The target was a bacterial DUF2283 domain-containing protein.

Target sequence: MKFHYYPETDSLYISLLDQPSVDSQEVADGIVLDFDAAGRLVGLDIDHASQTVDLSRLEASSLPIASLSLARDAAA

Starting nanobody, numbered sequentially along the chain: QVQLQESGGGLVQAGGSLRLSCTTSGFTSDIKIISWFRQAPGEEREFVGAINLRDGNTDYADSVKGRFTISRDNAKNTFYLQMNSLKTEDTAVYYCAALEILSVSPDRAKRYGYWGQGTQVTVSS

Folding the sequences together gives this model.
């Protein structure tokens, strides 16, 4: 699962599966779901993310992940 | 660093053909999709077509299906947009762009992290 925040547009993309999408559906104003050929949800696109999501905090309980990686811009 | 450069734009009469090139450098395995977009004056960028770098599959906007073809030269790190049966409505600046997120719909311009500077295509009647 990958989180991508875009400061220029204040939007958040959440990639759930590393699969190409073939269909997309706007389910609410500014919220788009992406689906693969098998009809699985592969990603979420959220507009105005700082107004609807607390971007300063990420909490997970009972999530069976093996690793966590936070990428920062290392180029200066 | 990832860079893209378009070339091959110009003036062409309606019904004619033109081939655009997108020369790339600095690509990593994180680049998943290469797409072409276009923008006419006063309009938003419009999706033209995409190629999936994992499997070579292509997808096209309905307005260009059957007329435009995307291809790749594996040896030259170059992508092509072959444009046939050109119409005056195809007049625009054409951009190639690179996408790092495979799950994103390829027509969603705001998700592309890397863009070329564009090449002008003008179709005269």

All structures and outcomes described here were computed, and none was measured experimentally.

## Variant 1: S103R and K110I

Both substitutions fell in the binder's CDR3. S103 had hydrogen-bonded to target Y13, S15 and S21 and rested against V42, while K110 had formed salt bridges with target D45 and D47. The predicted effect was strongly negative, and the starting design remained the parent sequence. The variant could not be placed reliably on the target. Crowding by arginine and loss of the lysine's charge were both plausible causes.

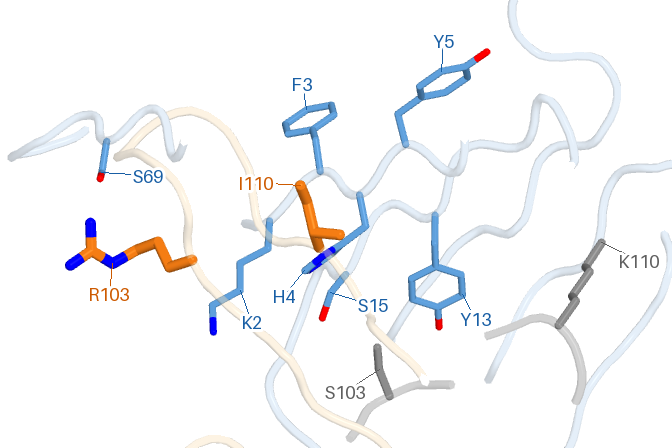
S103R and K110I laid onto the parent's pose, with old side chains gray, new ones orange and target residues, including H4, Y13 and S15, blue. Each close-up shows one of several predicted models, with close polar atoms joined by dashes; the description keeps to bonds found in a majority of the models.

## Variant 2: S103T and R108Q

Threonine replaced S103 beside target Y13 and V42. Glutamine replaced CDR3 residue R108, which had hydrogen-bonded to target S24 and paired with the acidic D34 and D45. The variant was predicted to bind far worse and was dropped. Its binding geometry was uncertain, but the added methyl group, the lost charge or both could have been responsible.

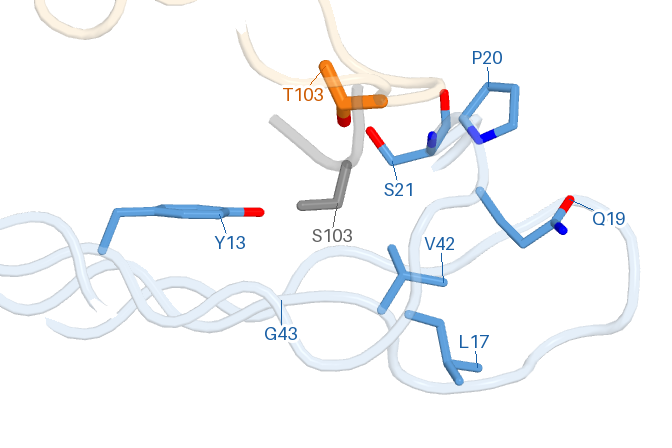
S103T overlaid on the parent's pose, near target Y13, S21 and V42.

## Variant 3: L102Y

L102 in the binder's CDR3 had lain against the target loop formed by D18, Q19 and P20. Tyrosine here was computed to be unfavorable, so leucine stayed. No dependable pose emerged, although the larger, stiffer ring may have fitted this loop less well.

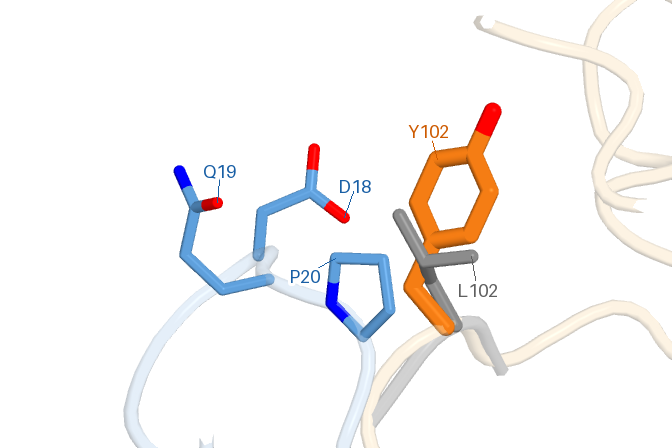
L102Y beside target D18, Q19 and P20.

## Variant 4: N52Y

In the binder's CDR2, N52 had only grazed target P20. With tyrosine, the modelled interaction got stronger, and N52Y entered the parent sequence. Y52 settled against target P20. Aromatic rings often stack well on proline, which probably explained the gain over the short, polar asparagine.

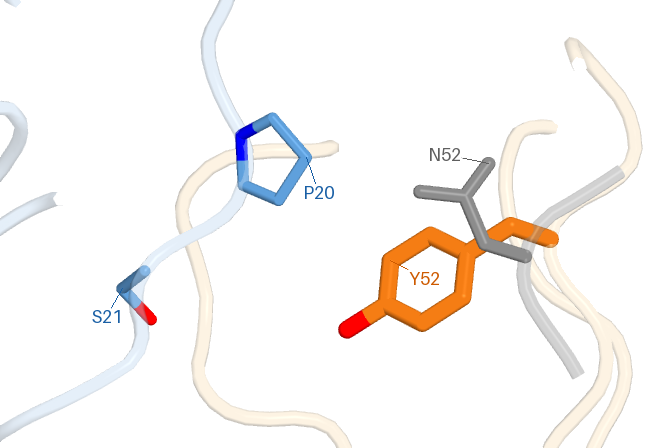
N52Y beside target P20 and S21.

## Variant 5: S103T and R108N

This variant altered the serine bonded to target Y13, S15 and S21, together with the arginine paired with target D34 and D45. The pair was predicted to impair binding severely and was discarded. The new contacts could not be assigned. Asparagine lacks arginine's reach and charge, and threonine may have crowded its site, but their effects were not separable.

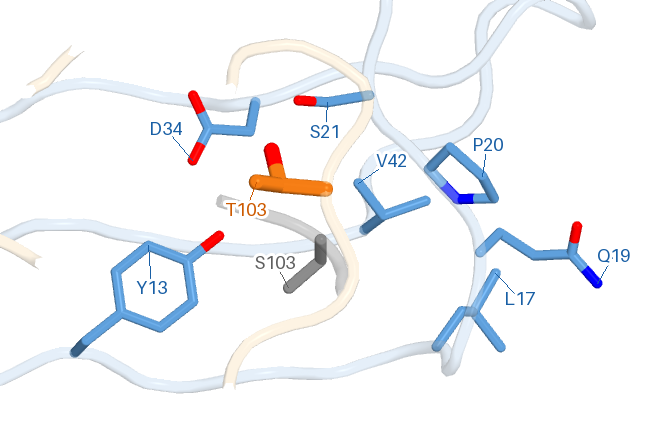
S103T placed on the parent's pose, among target Y13, S21, D34 and V42.

## Variant 6: I101L and K110R

In the parent's CDR3, I101 had leaned on target H4 and Y13, and K110 had formed a salt bridge with target D47. The predicted effect of these conservative substitutions was neutral, and neither was adopted. L101 kept the same partners, while R110 paired with target D45 as well as D47. The added salt bridge brought no evident net benefit, perhaps because binder R108 and R111 already served target D45.

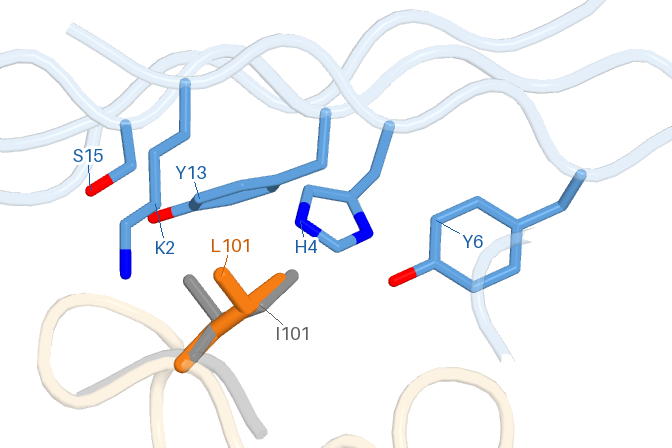
I101L with target H4, Y6, Y13 and S15.

## Variant 7: R111K

CDR3 residue R111 had lain against target Y6 and Y13, hydrogen-bonded to S11 and formed a salt bridge with D45. Lysine was predicted to improve binding and was carried forward. K111 kept these contacts except the one with target Y13. Nearby, binder K110 gave up its salt bridge with target D47 and came to rest on T9. The slimmer lysine may have fitted more easily, but the contacts alone did not explain the gain.

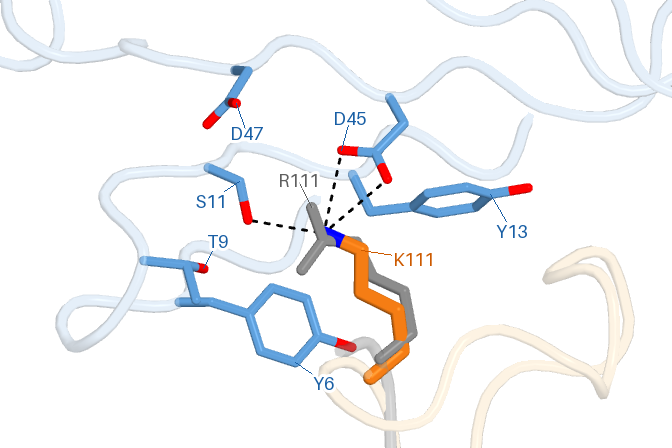
R111K among target Y6, S11, Y13 and D45.

## Variant 8: R54S and L102P

R54 in CDR2 had held target D18 through a salt bridge and a hydrogen bond to its backbone, while binder L102 had covered target D18, Q19 and P20. The modelled interaction got much weaker, and the parent sequence stood. S54 made no lasting contact and P102 retained only target D18, although binder S103 gained a backbone-to-backbone hydrogen bond with target Q19. Both substitutions reduced contact with the same loop, and proline may also have strained CDR3.

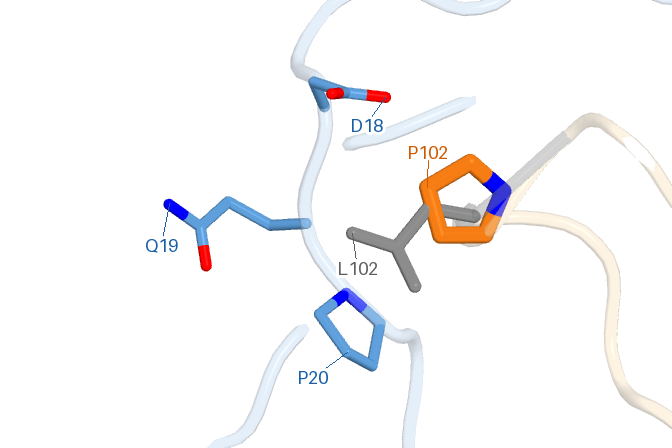
L102P next to target D18, Q19 and P20.

## Variant 9: S103L and R108Y

Leucine replaced the serine that had bonded to target Y13 and S15, and tyrosine replaced the arginine that had engaged target S24, D34 and D45. The combination was computed to be highly unfavorable and was set aside. No trustworthy complex was obtained. Leucine has no hydroxyl and tyrosine no positive charge, so either could have disrupted the polar contacts.

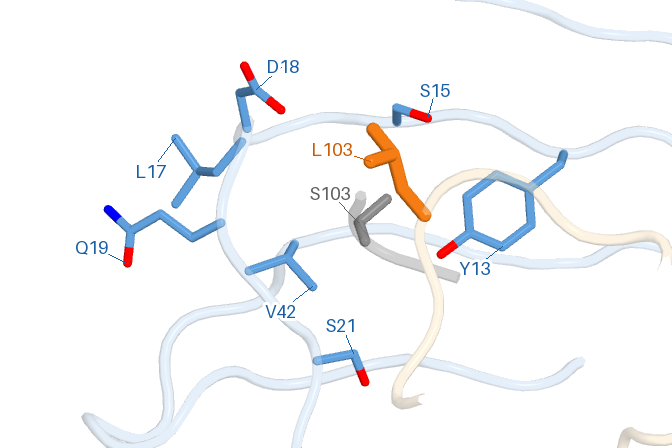
S103L with target Y13, S15, S21 and V42.

## Variant 10: S103V and V104Y

These CDR3 neighbors had both touched target Y13, S103 by hydrogen bonding and V104 by nonpolar contact. The predicted effect was strongly negative, and neither substitution was kept. The binder's position was left unresolved. Extra bulk around target Y13 or the missing serine hydroxyl could have accounted for the loss.

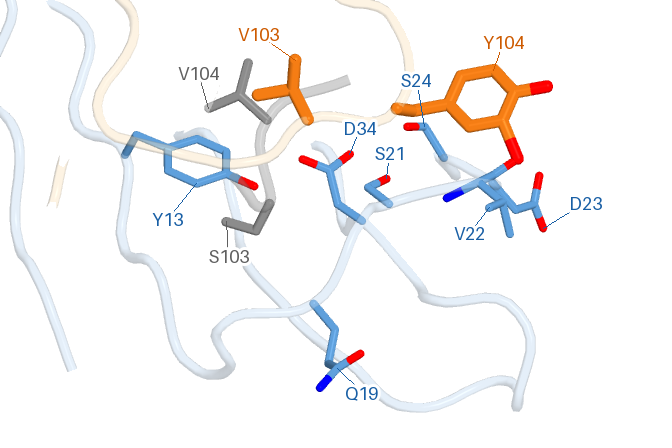
S103V and V104Y near target Y13, S21, S24 and D34.

## Variant 11: S103V

Here valine alone replaced S103, which had sat against target V42 and bonded to Y13, S15 and S21. This variant was predicted to bind far worse, so serine stayed. Although no reliable pose was available, the result showed that S103V was sufficient for a large predicted loss, leaving the effect of V104Y unknown. The site probably needed a hydroxyl, a very small side chain or both.

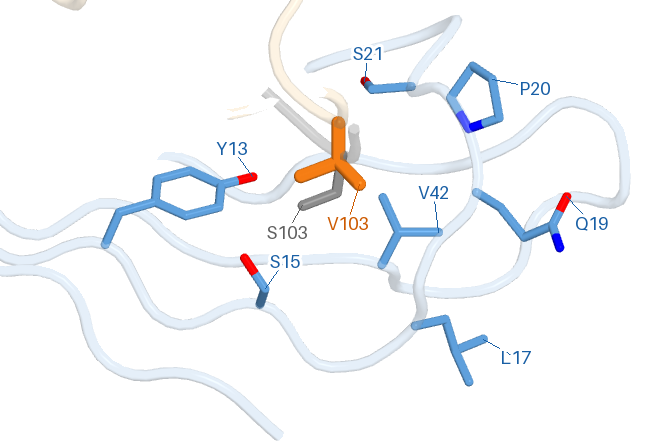
S103V among target Y13, S15, S21 and V42.

## Variant 12: L53V

L53 in the binder's CDR2 had made no persistent contact with the target. Shortening it to valine was predicted to impair binding, and leucine was retained. V53 made no lasting contact either, so the interface offered no explanation. An indirect effect on the shape of CDR2 was possible.

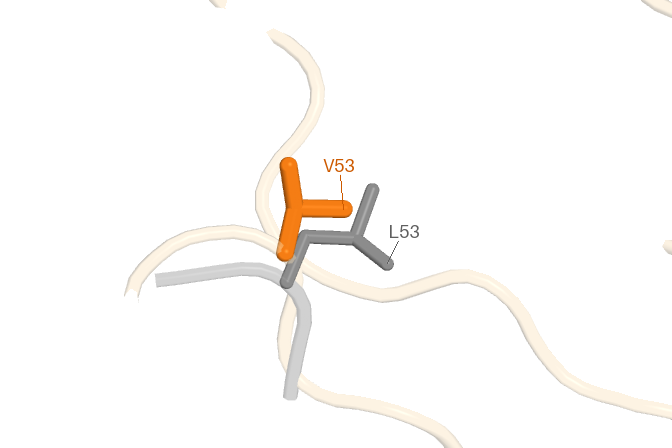
L53V, with no target residue near enough to be drawn.

## Variant 13: K110S

In the current parent sequence, K110 had rested on target T9. With serine, the modelled interaction was essentially unchanged, and the parent was kept. S110 only brushed target Y6 and T9, which suggested that neither length nor charge mattered much at this position in this background.

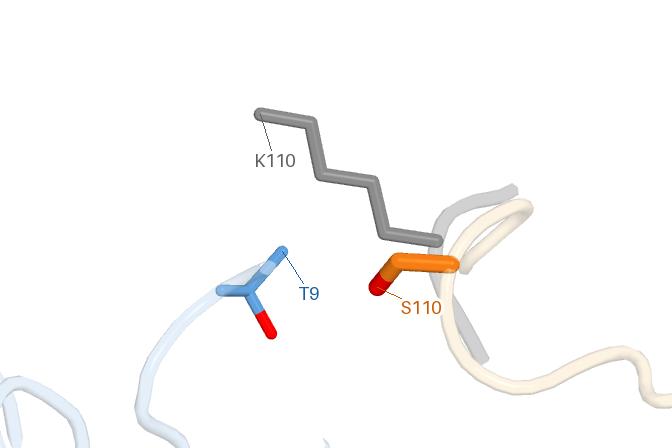
K110S beside target T9.

## Variant 14: R54G and K111R

Glycine replaced the arginine that had held target D18, and K111, which had contacted target Y6, S11 and D45, reverted to arginine. The pair was computed to be unfavorable and was not adopted. G54 had no stable partner, R111 kept the lysine's contacts, and binder K110 shifted from target T9 back to D47. The loss was consistent with undoing variant 7, though glycine could also have contributed by loosening CDR2.

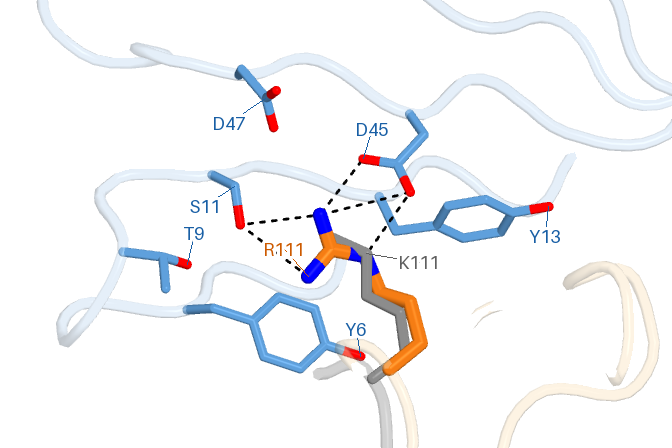
K111R with target Y6, T9, S11, D45 and D47.

## Variant 15: R54S and S105P

Binder R54 had been paired with target D18, whereas S105 in CDR3 had only skimmed target S21, S24 and D34. The predicted effect was positive, and both substitutions joined the parent sequence. S54 lost the hold on target D18, and P105 pressed against target D34. Proline may have added packing and steadied CDR3, although neither substitution was tested alone. The salt bridge to target D18 appeared dispensable here, making L102P the likelier source of the loss in variant 8.

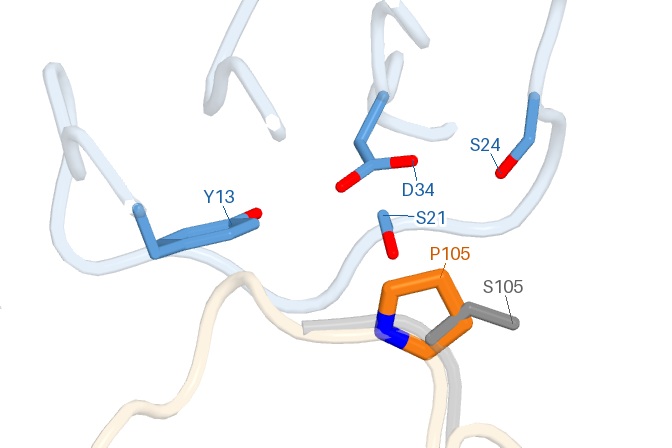
S105P near target Y13, S21, S24 and D34.

## Variant 16: S103R

Arginine alone replaced S103, the hydrogen-bonding partner of target Y13, S15 and S21. The modelled interaction became far weaker, and the variant was dropped. No bound arrangement could be trusted. Since arginine can donate hydrogen bonds, polarity alone seemed insufficient, and the site probably had room only for something as compact as serine.

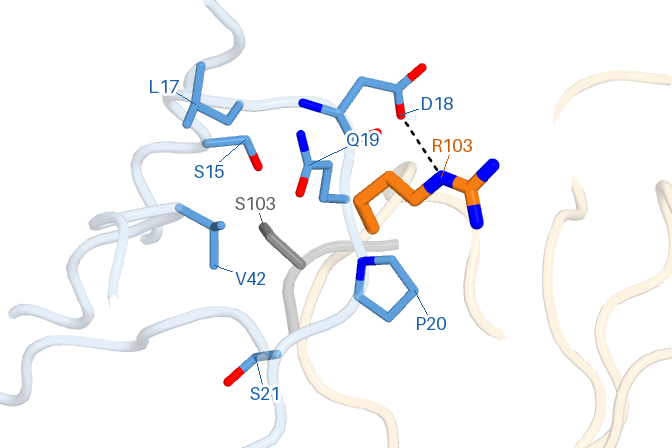
S103R among target S15, L17, S21 and V42.

## Variant 17: P105K

Lysine replaced binder P105, which had rested against target D34. The variant was predicted to bind worse, and proline stayed. K105 lay against target S21 and formed no salt bridge with D34 despite the complementary charge. Proline's compact shape and backbone restraint likely suited the position better than a long, flexible chain.

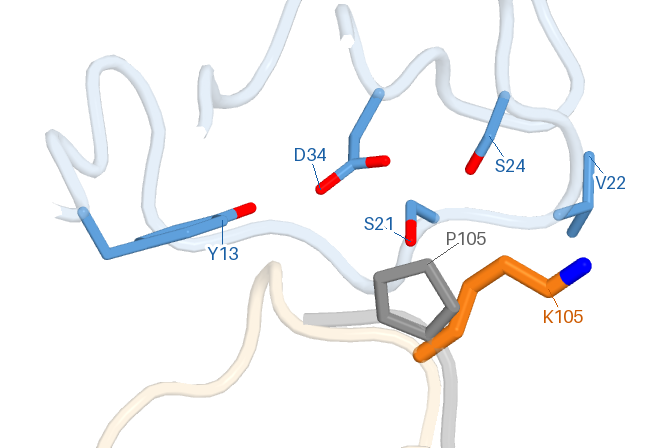
P105K with target S21, V22, S24 and D34.

## Variant 18: P105H and R108K

Binder P105 had contacted target D34, while R108 had hydrogen-bonded to target S24, formed salt bridges with D34 and D45, and lain along D45. The predicted effect was strongly negative, so the parent sequence was unchanged. H105 made a backbone hydrogen bond to target S21 and leaned on V22. K108 lost the salt bridges and scarcely reached target S24. Lysine may have been unable to span the acidic pair as arginine's broad guanidinium group had, but removing proline could have shared the cost.

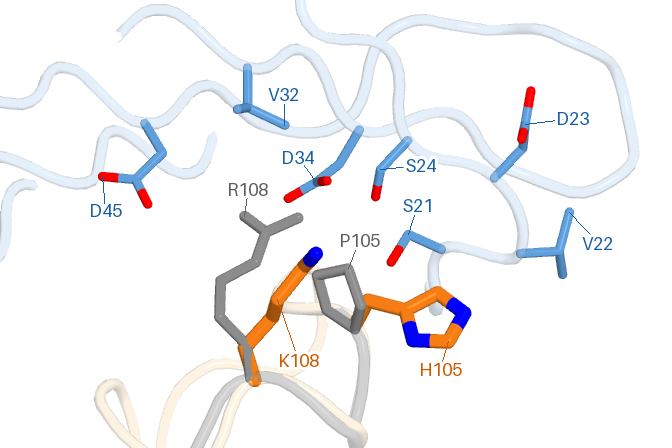
P105H and R108K near target S21, V22, S24, D34 and D45.

## The final design

The best design overall was variant 15, which carried N52Y, R54S, S105P and R111K. It was predicted to bind far better than the starting nanobody, and its interface was modelled with moderate confidence.

Final sequence: QVQLQESGGGLVQAGGSLRLSCTTSGFTSDIKIISWFRQAPGEEREFVGAIYLSDGNTDYADSVKGRFTISRDNAKNTFYLQMNSLKTEDTAVYYCAALEILSVPPDRAKKYGYWGQGTQVTVSS

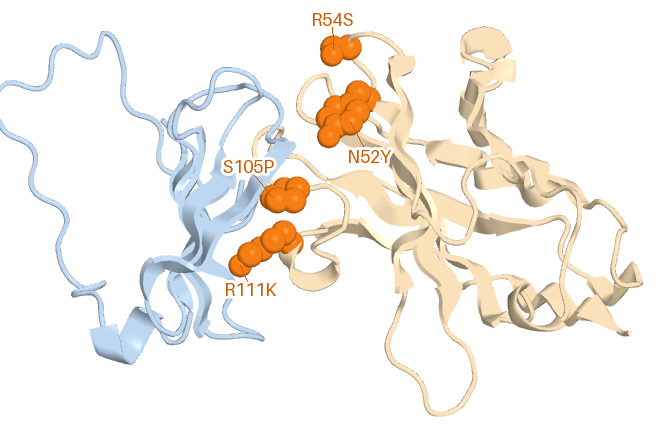
The whole final complex, with the target pale blue, the binder pale orange and the side chains that differ from the start as orange spheres.

## What the predictions favored

The predictions favored an interface carried by CDR3, lying across the target's strands and its D18 to S21 loop. The clearest preference was for serine at binder position 103, small enough to sit against target V42 while hydrogen-bonding to Y13 and S15. Around it, aliphatic I101 and V104 covered target Y13, and L102 met the loop. Proline at binder position 105, against target D34, was preferred to lysine.

The target's acidic strand residues were matched by positive side chains. Lysine was favored over arginine at binder position 111, beside target Y6, S11 and D45. Binder R108 spanned target D34 and D45 and appeared worth keeping, although it was never changed alone. In CDR2, the predictions favored tyrosine at 52 against target P20 and leucine at 53. Binder position 110 was tolerant, and the charge at 54 could be given up when P105 was present.

The changes to avoid, on these predictions, were larger or branched side chains at binder position 103 above all, followed by tyrosine and probably proline at 102, and replacements at 108 that could no longer reach target D34 and D45 with a positive charge.